# Designing a minibinder for endoribonuclease YbeY

The target is endoribonuclease YbeY from an Alphaproteobacteria bacterium.

Target sequence: MTSAHKPSNPAISYDITVDSKAWPTQATLRKHIRRVCGHLKAKGNITFVFTSDRKIRTLNHDWRGKDKATNVLSFPDGDLGEDGRVHLGDVILAFETVKREAKELGVPFAHHLTHLLLHGSLHLLGYDHIQEKDAKAMETLEIRLLAKMGIKNPYQMPLA

Starting binder sequence: MSELDKQIEKLEKLKKFFDKKGKSPNYLKDILGFEELGFDGFGSIDDLIDFVKRLKKAKFSEYDEIVRIIQLRRIKYLIRLLFEKMEEEIKKE

In silico complex, binder last:
């Protein structure tokens, strides 16, 4: 009977960790996360970690063999949480890189952040871009979902 | 027994099993396949054991709590995948 109190459209639950004052407020970050998760057709829990270049560099080095910062890392899991939901994994973002990229692309920080939240979450749901065919399918889905959020196609950036 | 000691114990069991099934070193890419994310930073089960031992020794001086939690979750994830592969190999026998 407790399941009768869940949303009629199964949703992804989330946890958030913010370890730098440079990030927007938790309320703002939760708003962006809810928009992204509301467009995902899956069940489970995602941990979103809003951190720094330094900390993501450590993780990138240890797990990817690349001693450099990156904008987002997605770490799959699959463990059953105490709430009965599967923990899909961690989506980890580096503030300095995300801010720099948004500036370089000439897009609002919130739009670039929302794209990376979506991108990282799709990886946890089993999308990848190792093969060219799979990369195009993932990009097509991202473009469509971002459009529903009022965000311009990030893969068709203006050349002029 | 610390949580990291438990993971080392599990990895030693996995190492012993895969040493008997295959060639040493037990390369993660050969056991789990190229499609598994997060293994580019480690070559073998021995490299993973060495990583966990290093993490245990250096946790307060090099890693903060947030990184430690993520590292532990990743270690547990890989160990679960390795046990699944071990179970698959046992069923083939």
């Amino acid at each position: 009977m407790t399941s009768a109190h869940k949303p009629s459209n199964p949703a992804i639950s989330y946890d958030i960790t913010v370890d730098s004052k440079a990030w927007p407020t938790q309320a703002t970050l939760r708003k962006h996360i809810r928009r992204v998760c509301g467009h995902l057709k899956a069940k489970g829990n995602i941990t979103f970690v809003f951190t720094s270049d330094r900390k993501i560099r450590t993780l990138n080095h240890d797990w990817r063999g690349k001693d450099k910062a990156t904008n987002v890392l997605s770490f799959p899991d699959g463990d059953l949480g105490e709430d009965g939901r599967v923990h899909l994994g961690d989506v980890i973002l580096a503030f300095e890189t995300v801010k720099r990229e948004a500036k370089e692309l000439g897009v609002p920080f919130a739009h670039h952040l929302t794209h990376l939240l979506l991108h990282g979450s799709l990886h946890l749901l089993g999308y990848d871009h190792i093969q060219e065919k799979d990369a195009k399918a993932m990009e097509t889905l991202e473009i469509r979902l971002l459009a529903k959020m009022g965000i311009k196609n990030p893969y068709q950036m203006p050349l002029a | 027994m610390s949580e990291l000691d438990k993971q080392i114990e599990k990895l030693e069991k996995l190492k012993k099993f895969f040493d008997k099934k295959g060639k040493s070193p037990n390369y993660l890419k050969d056991i789990l396949g190229f499609e598994e994310l997060g293994f580019d930073g480690f070559g073998s089960i021995d490299d993973l054991i060495d990583f966990v031992k290093r993490l245990k020794k250096a946790k307060f001086s090099e890693y903060d709590e947030i990184v430690r939690i993520i590292q532990l979750r990743r270690i547990k994830y890989l160990i679960r995948l390795l046990f699944e592969k071990m179970e698959e190999e046992i069923k083939k026998e």

All structures and effects described here are model predictions, untested by experiment.

## Design 1

What happens when the binder has aspartate in place of Phe34, lysine in place of Leu37, and isoleucine in place of both Phe42 and Arg74?

Predicted affinity increases, and this design becomes the template for further substitutions. Ile74, in helix 4, gives up arginine's hydrogen bond to the target's Pro76 backbone but still lies against Trp63 and Phe75, aromatics that plausibly prefer a nonpolar neighbor. Ile42 keeps the target's Trp63 and leaves Asp62, while positions 34 and 37 make no steady contact. The binder's loop also engages: Phe39 meets the target's Phe75, and the Gly38 and Asp40 backbones hydrogen-bond to its Arg64 and Trp63. No single substitution can take the credit.

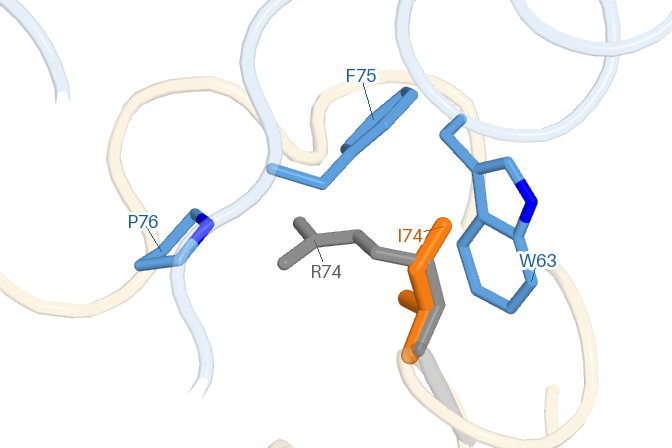
Isoleucine (orange) in place of Arg74 (gray), beside the target's Trp63, Phe75 and Pro76 (blue). In every panel, a dashed line is a polar contact in that particular model; the text follows the consensus of the predictions, so the two can differ.

## Design 2

How does the template fare with alanine in place of Gly41, lysine in place of Tyr77, and leucine in place of Ile42 and Arg80?

Predicted affinity is lower. Ala41 and Leu42 both touch the target's Trp63, but Lys77 lacks tyrosine's contact with its Pro76, and Leu80 loses the salt bridge to its Asp77. Those losses probably outweigh any gain in the loop.

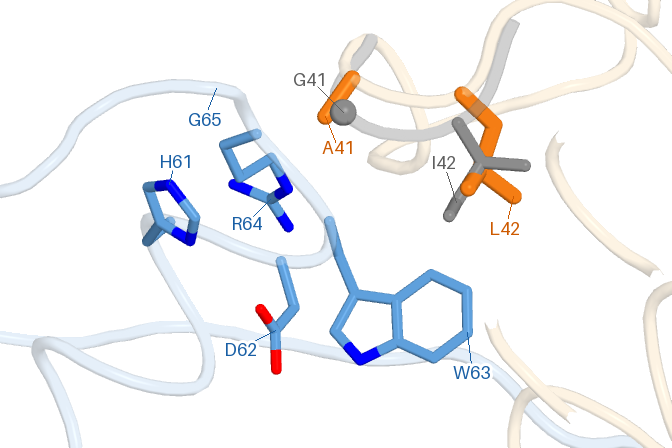
Alanine in place of Gly41 and leucine in place of Ile42, near the target's Trp63 and Arg64.

## Design 3

What about glycine in place of Phe39, isoleucine in place of Leu48, tyrosine in place of Phe51 and glutamate in place of Tyr77?

The design is far less likely to bind, by the model. Tyr51 gains a hydrogen bond to the target's Asp62, but the binder shifts and its loop loses the bonds to Trp63 and Arg64. Gly39 has no ring to cover the target's aromatics, Ile48 leaves Trp63, and Glu77 may be repelled by the target's Asp77.

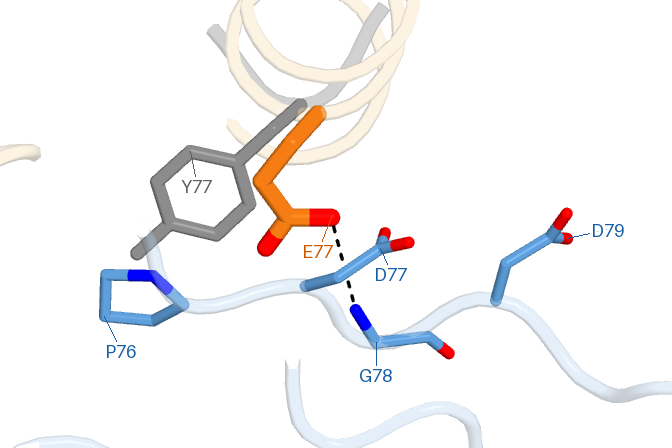
Glutamate in place of Tyr77, near the target's Pro76, Asp77 and Gly78.

## Design 4

Is there room for glutamine in place of Gly38 and tyrosine in place of Arg73?

Predicted affinity decreases sharply, and the model finds no reliable binding arrangement. In the template, Arg73 touches the target's His87 and forms a salt bridge with Asp90, which neutral tyrosine cannot do. The loop may also need Gly38's flexibility to reach the target's Arg64.

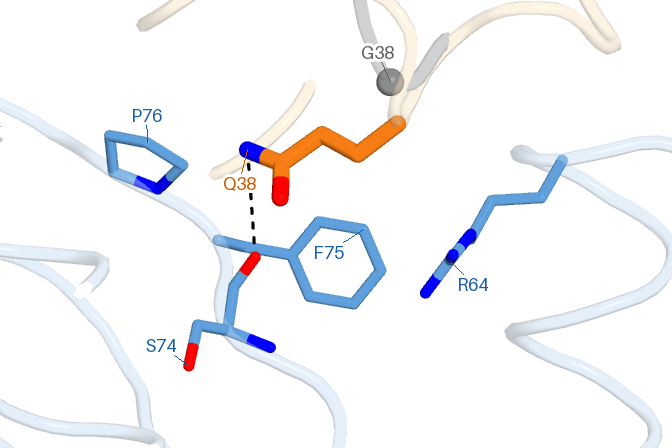
Glutamine in place of Gly38, near the target's Arg64 and Phe75.

## Design 5

What follows from glutamate in place of Leu48, valine in place of Ile66, alanine in place of Tyr77 and leucine in place of Arg80?

The combination is predicted to be very damaging, and the binder's placement becomes uncertain. Glutamate puts charge where Leu48 met the target's Trp63, and valine shortens the side chain facing its Thr17 and Asp19. Removing both the ring and the positive charge beside the target's Asp77 may add to the cost.

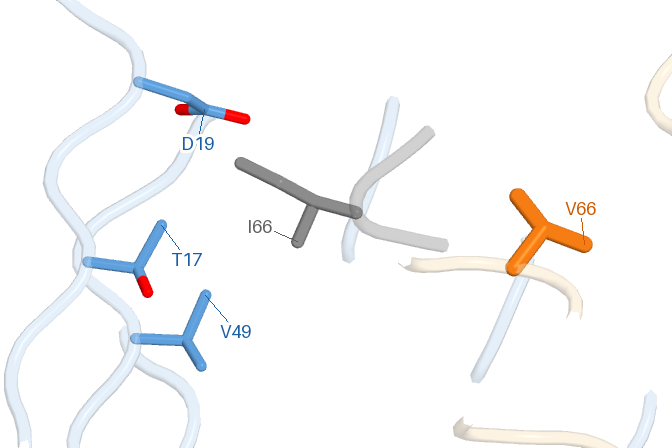
Valine in place of Ile66, overlaid on the template's pose near the target's Thr17, Asp19 and Val49.

## Design 6

Can the binder take glutamine in place of Asp40, glutamate in place of Gly41, aspartate in place of Val67 and serine in place of Gln71?

Predicted affinity is much lower, with no dependable pose. Aspartate brings charge where Val67 rested against the target's Lys55 and Leu59, and serine is probably too short for Gln71's hydrogen bond to its Asp62. The loop substitutions might also disturb backbone pairing with the target's Trp63.

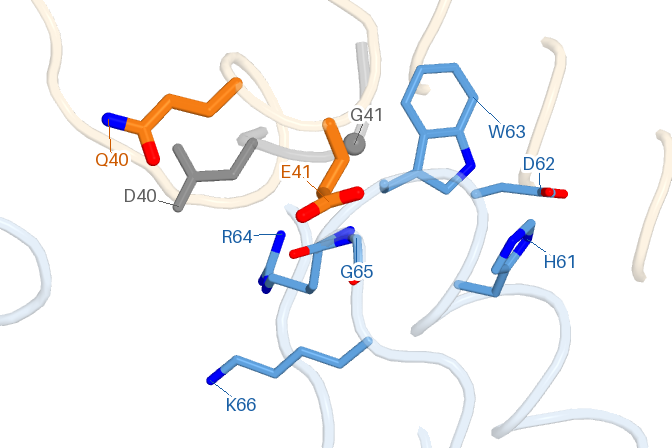
Glutamine in place of Asp40 and glutamate in place of Gly41, overlaid on the template's pose near the target's Trp63 and Arg64.

## Design 7

Does methionine work in place of both Leu48 and Leu78?

Predicted affinity decreases. Met78 still reaches the target's Trp63, but Met48 does not, and the binder's Gln71 slips off it too. Branched leucine may hold this arrangement together better than flexible methionine.

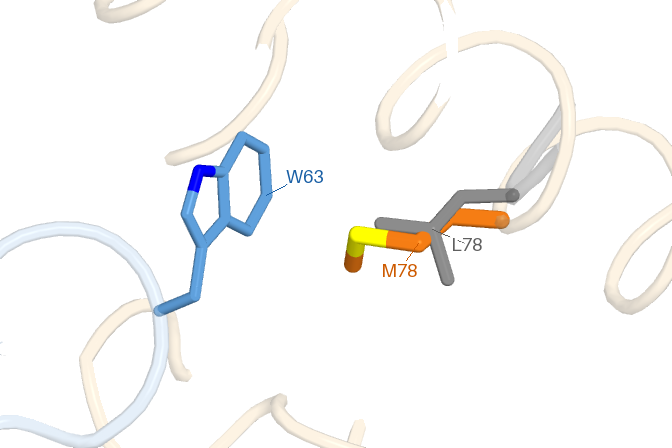
Methionine in place of Leu78, beside the target's Trp63.

## Design 8

How about arginine in place of Lys37, glutamine in place of Glu62, methionine in place of Gln71 and lysine in place of Tyr77?

By the model, binding is much less likely. Met71 touches the target's Leu59 and Asp62, but leaves Trp63 and lacks glutamine's hydrogen bond to Asp62, a plausible cost. Lys77 stays against the target's Pro76 and Asp77, while binder positions 37 and 62 remain off the interface.

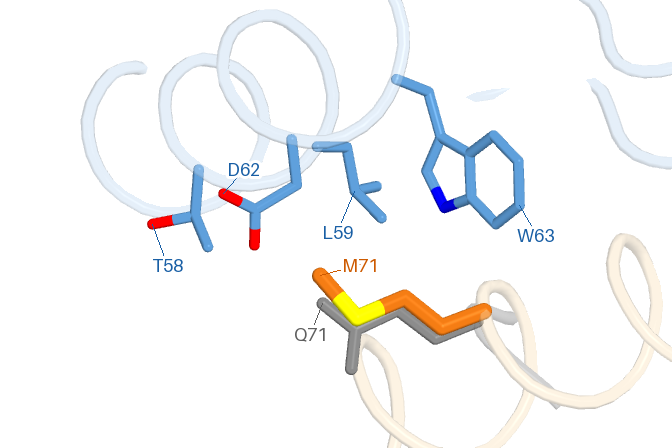
Methionine in place of Gln71, near the target's Leu59, Asp62 and Trp63.

## Design 9

What is the effect of leucine in place of Phe39 and alanine in place of Ile74?

The pair is predicted to be damaging. Leu39 only grazes the target's Trp63 and misses Phe75, and the binder's Leu48 loses Trp63. Ala74 still touches both aromatics, but presumably covers less of them than isoleucine does.

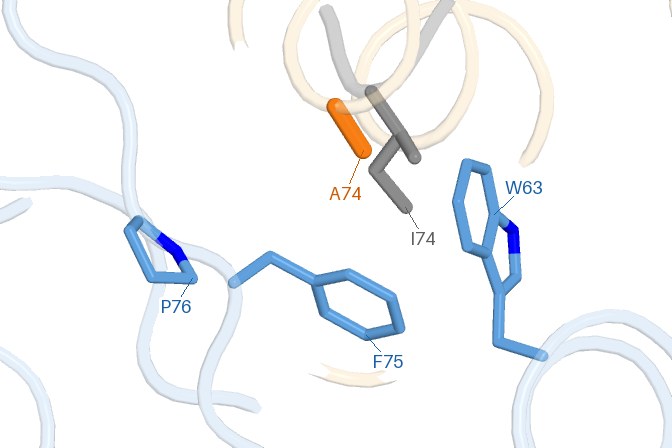
Alanine in place of Ile74, beside the target's Trp63 and Phe75.

## Design 10

And with methionine in place of Phe39 and glutamate in place of Ile74?

Predicted affinity decreases steeply. Met39 makes no lasting contact, and Glu74 sets a charge against the target's Trp63 and Phe75, where shedding water is probably costly. The loop's hydrogen bonds to the target's Trp63 and Arg64 disappear, although Ile42 gains a backbone bond with its Asp62.

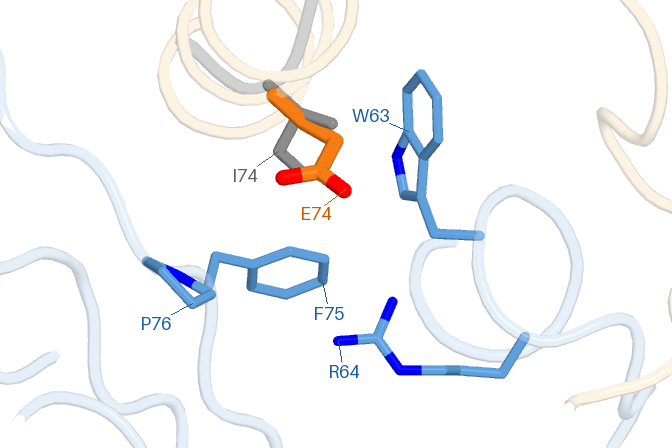
Glutamate in place of Ile74, beside the target's Trp63 and Phe75.

## Design 11

What comes of glutamate in place of Gly38 and tryptophan in place of Arg73?

Predicted affinity is far lower, and the model cannot settle on a complex. As in design 4, the loop loses a glycine and the target's Asp90 loses its positive partner. Either change could be responsible, since both designs alter the two positions together.

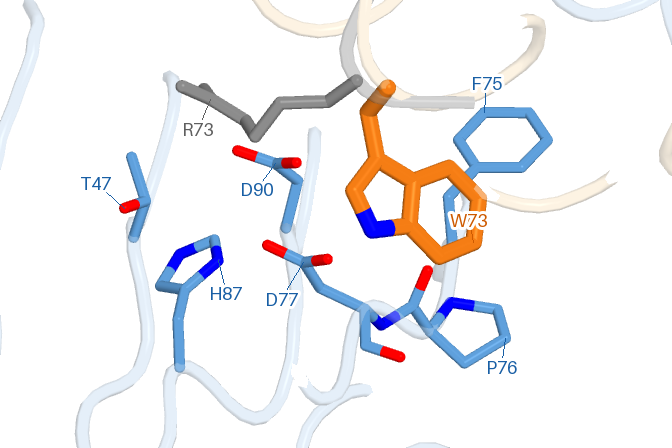
Tryptophan in place of Arg73, overlaid on the template's pose near the target's Asp77, His87 and Asp90.

## Design 12

How do serine in place of Gly41, isoleucine in place of Val67, arginine in place of Tyr77 and lysine in place of Arg80 compare?

The design is less likely to bind, by the model. Ile67 and Arg77 keep their predecessors' partners, and Ser41 hydrogen-bonds to the target's backbone at Asp62 and Trp63. Lys80, however, merely brushes the target's Gly78 and loses the Asp77 salt bridge, so positive charge alone seems insufficient here.

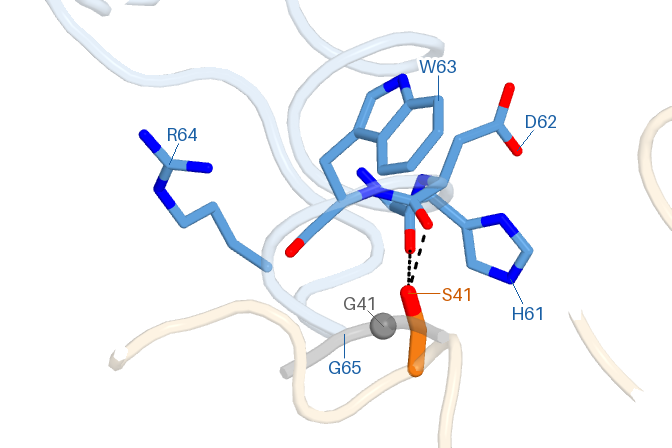
Serine in place of Gly41, near the target's Asp62 and Trp63.

## Design 13

What if the binder carries valine in place of Gly38, histidine in place of Phe51, tyrosine in place of Val67 and isoleucine in place of Tyr77?

These substitutions are predicted to be strongly damaging. Val38 touches the target's Arg64 without glycine's backbone hydrogen bond, and bulky Tyr67 keeps its Leu59 but loses Lys55. His51 and Ile77 retain their partners, so the contacts only partly explain so large a drop.

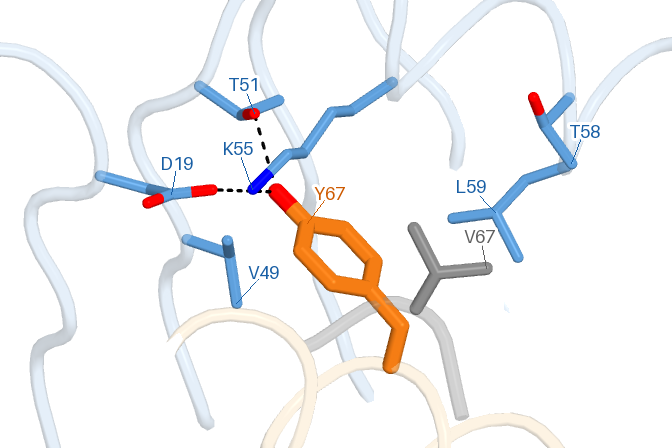
Tyrosine in place of Val67, near the target's Lys55, Thr58 and Leu59.

## Design 14

How does the binder respond to histidine in place of Phe51, lysine in place of Arg73 and Ile74, and tyrosine in place of Arg80?

Predicted affinity decreases greatly, and no convincing pose emerges. His51 and Lys74 make the surface facing the target's Trp63 more polar, which probably suits it poorly. Both arginines that paired with the target's Asp90 and Asp77 are also gone.

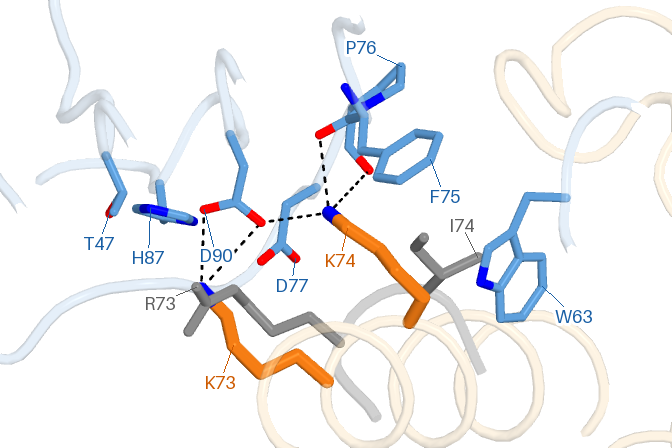
Lysine in place of Arg73 and Ile74, near the target's Trp63, Phe75 and Asp90.

## Design 15

What results from alanine in place of Gly41 and phenylalanine in place of Gln71?

Predicted affinity is lower. Ala41 keeps its backbone bond to the target's Trp63, and Phe71 lies against Leu59, Asp62 and Trp63. Yet the ring cannot hydrogen-bond to Asp62, and the binder's Ile70 loses the target's Val49. Extra nonpolar surface apparently does not compensate.

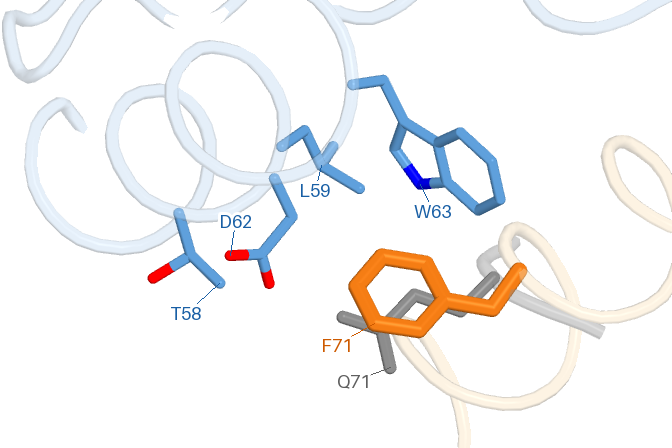
Phenylalanine in place of Gln71, near the target's Leu59, Asp62 and Trp63.

## Design 16

What changes with glutamate in place of Asp40 and lysine in place of Phe60?

The pair is predicted to be advantageous and is carried forward. Glu40 keeps the same backbone hydrogen bond with the target's Trp63, and position 60 has no steady target contact before or after. The contacts do not explain the gain.

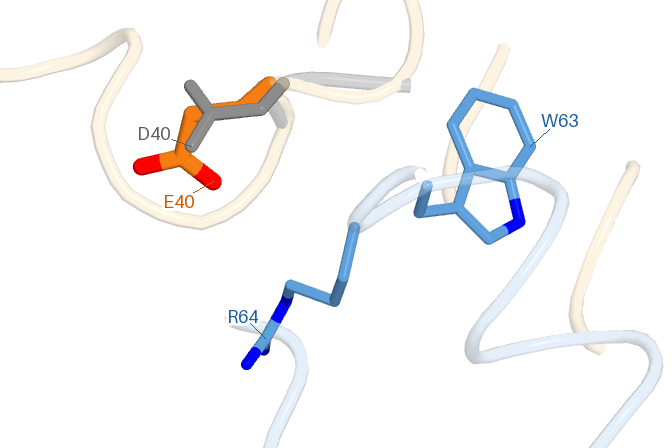
Glutamate in place of Asp40, near the target's Trp63 and Arg64.

## What the predictions favor

Design 16 is the best overall, with a confidently modelled interface and far higher predicted affinity than the start. It carries Asp34, Lys37, Ile42 and Ile74 from design 1, plus Glu40 and Lys60.

Final binder sequence: MSELDKQIEKLEKLKKFFDKKGKSPNYLKDILGDEEKGFEGIGSIDDLIDFVKRLKKAKKSEYDEIVRIIQLRIIKYLIRLLFEKMEEEIKKE

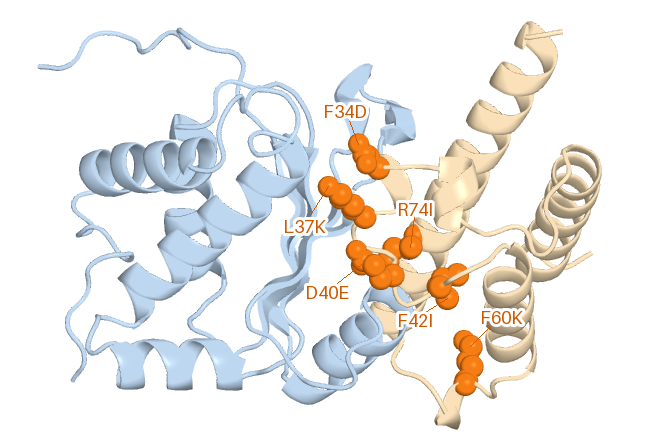
The final complex, with the target pale blue, the binder pale orange and the side chains that differ from the start as orange spheres.

The predictions favor a nonpolar cradle for the target's Trp63, built from the binder's Phe39, Ile42, Leu48, Phe51, Ile74, Ile75 and Leu78, with Phe39 and Ile74 also covering the target's Phe75. The binder's Ile66, Val67 and Ile70 supply aliphatic side chains for the patch around the target's Val49, Leu59 and Ile92, and Tyr77 rests on its Pro76 and Asp77.

Polar partners surround this core. The binder's Gln71 hydrogen-bonds to the target's Asp62, Arg73 pairs with Asp90, Arg80 with Asp77, and Asp64 with Arg54 and Lys55. The loop backbone bonds to the target's Trp63 and Arg64, with glycine favored at 38 and 41.

Because substitutions came in groups, each preference is an inference. Together, the predictions favor keeping those glycines, the two arginines, Gln71 and the rings at 39 and 77, while avoiding charge at binder positions 48, 67 and 74.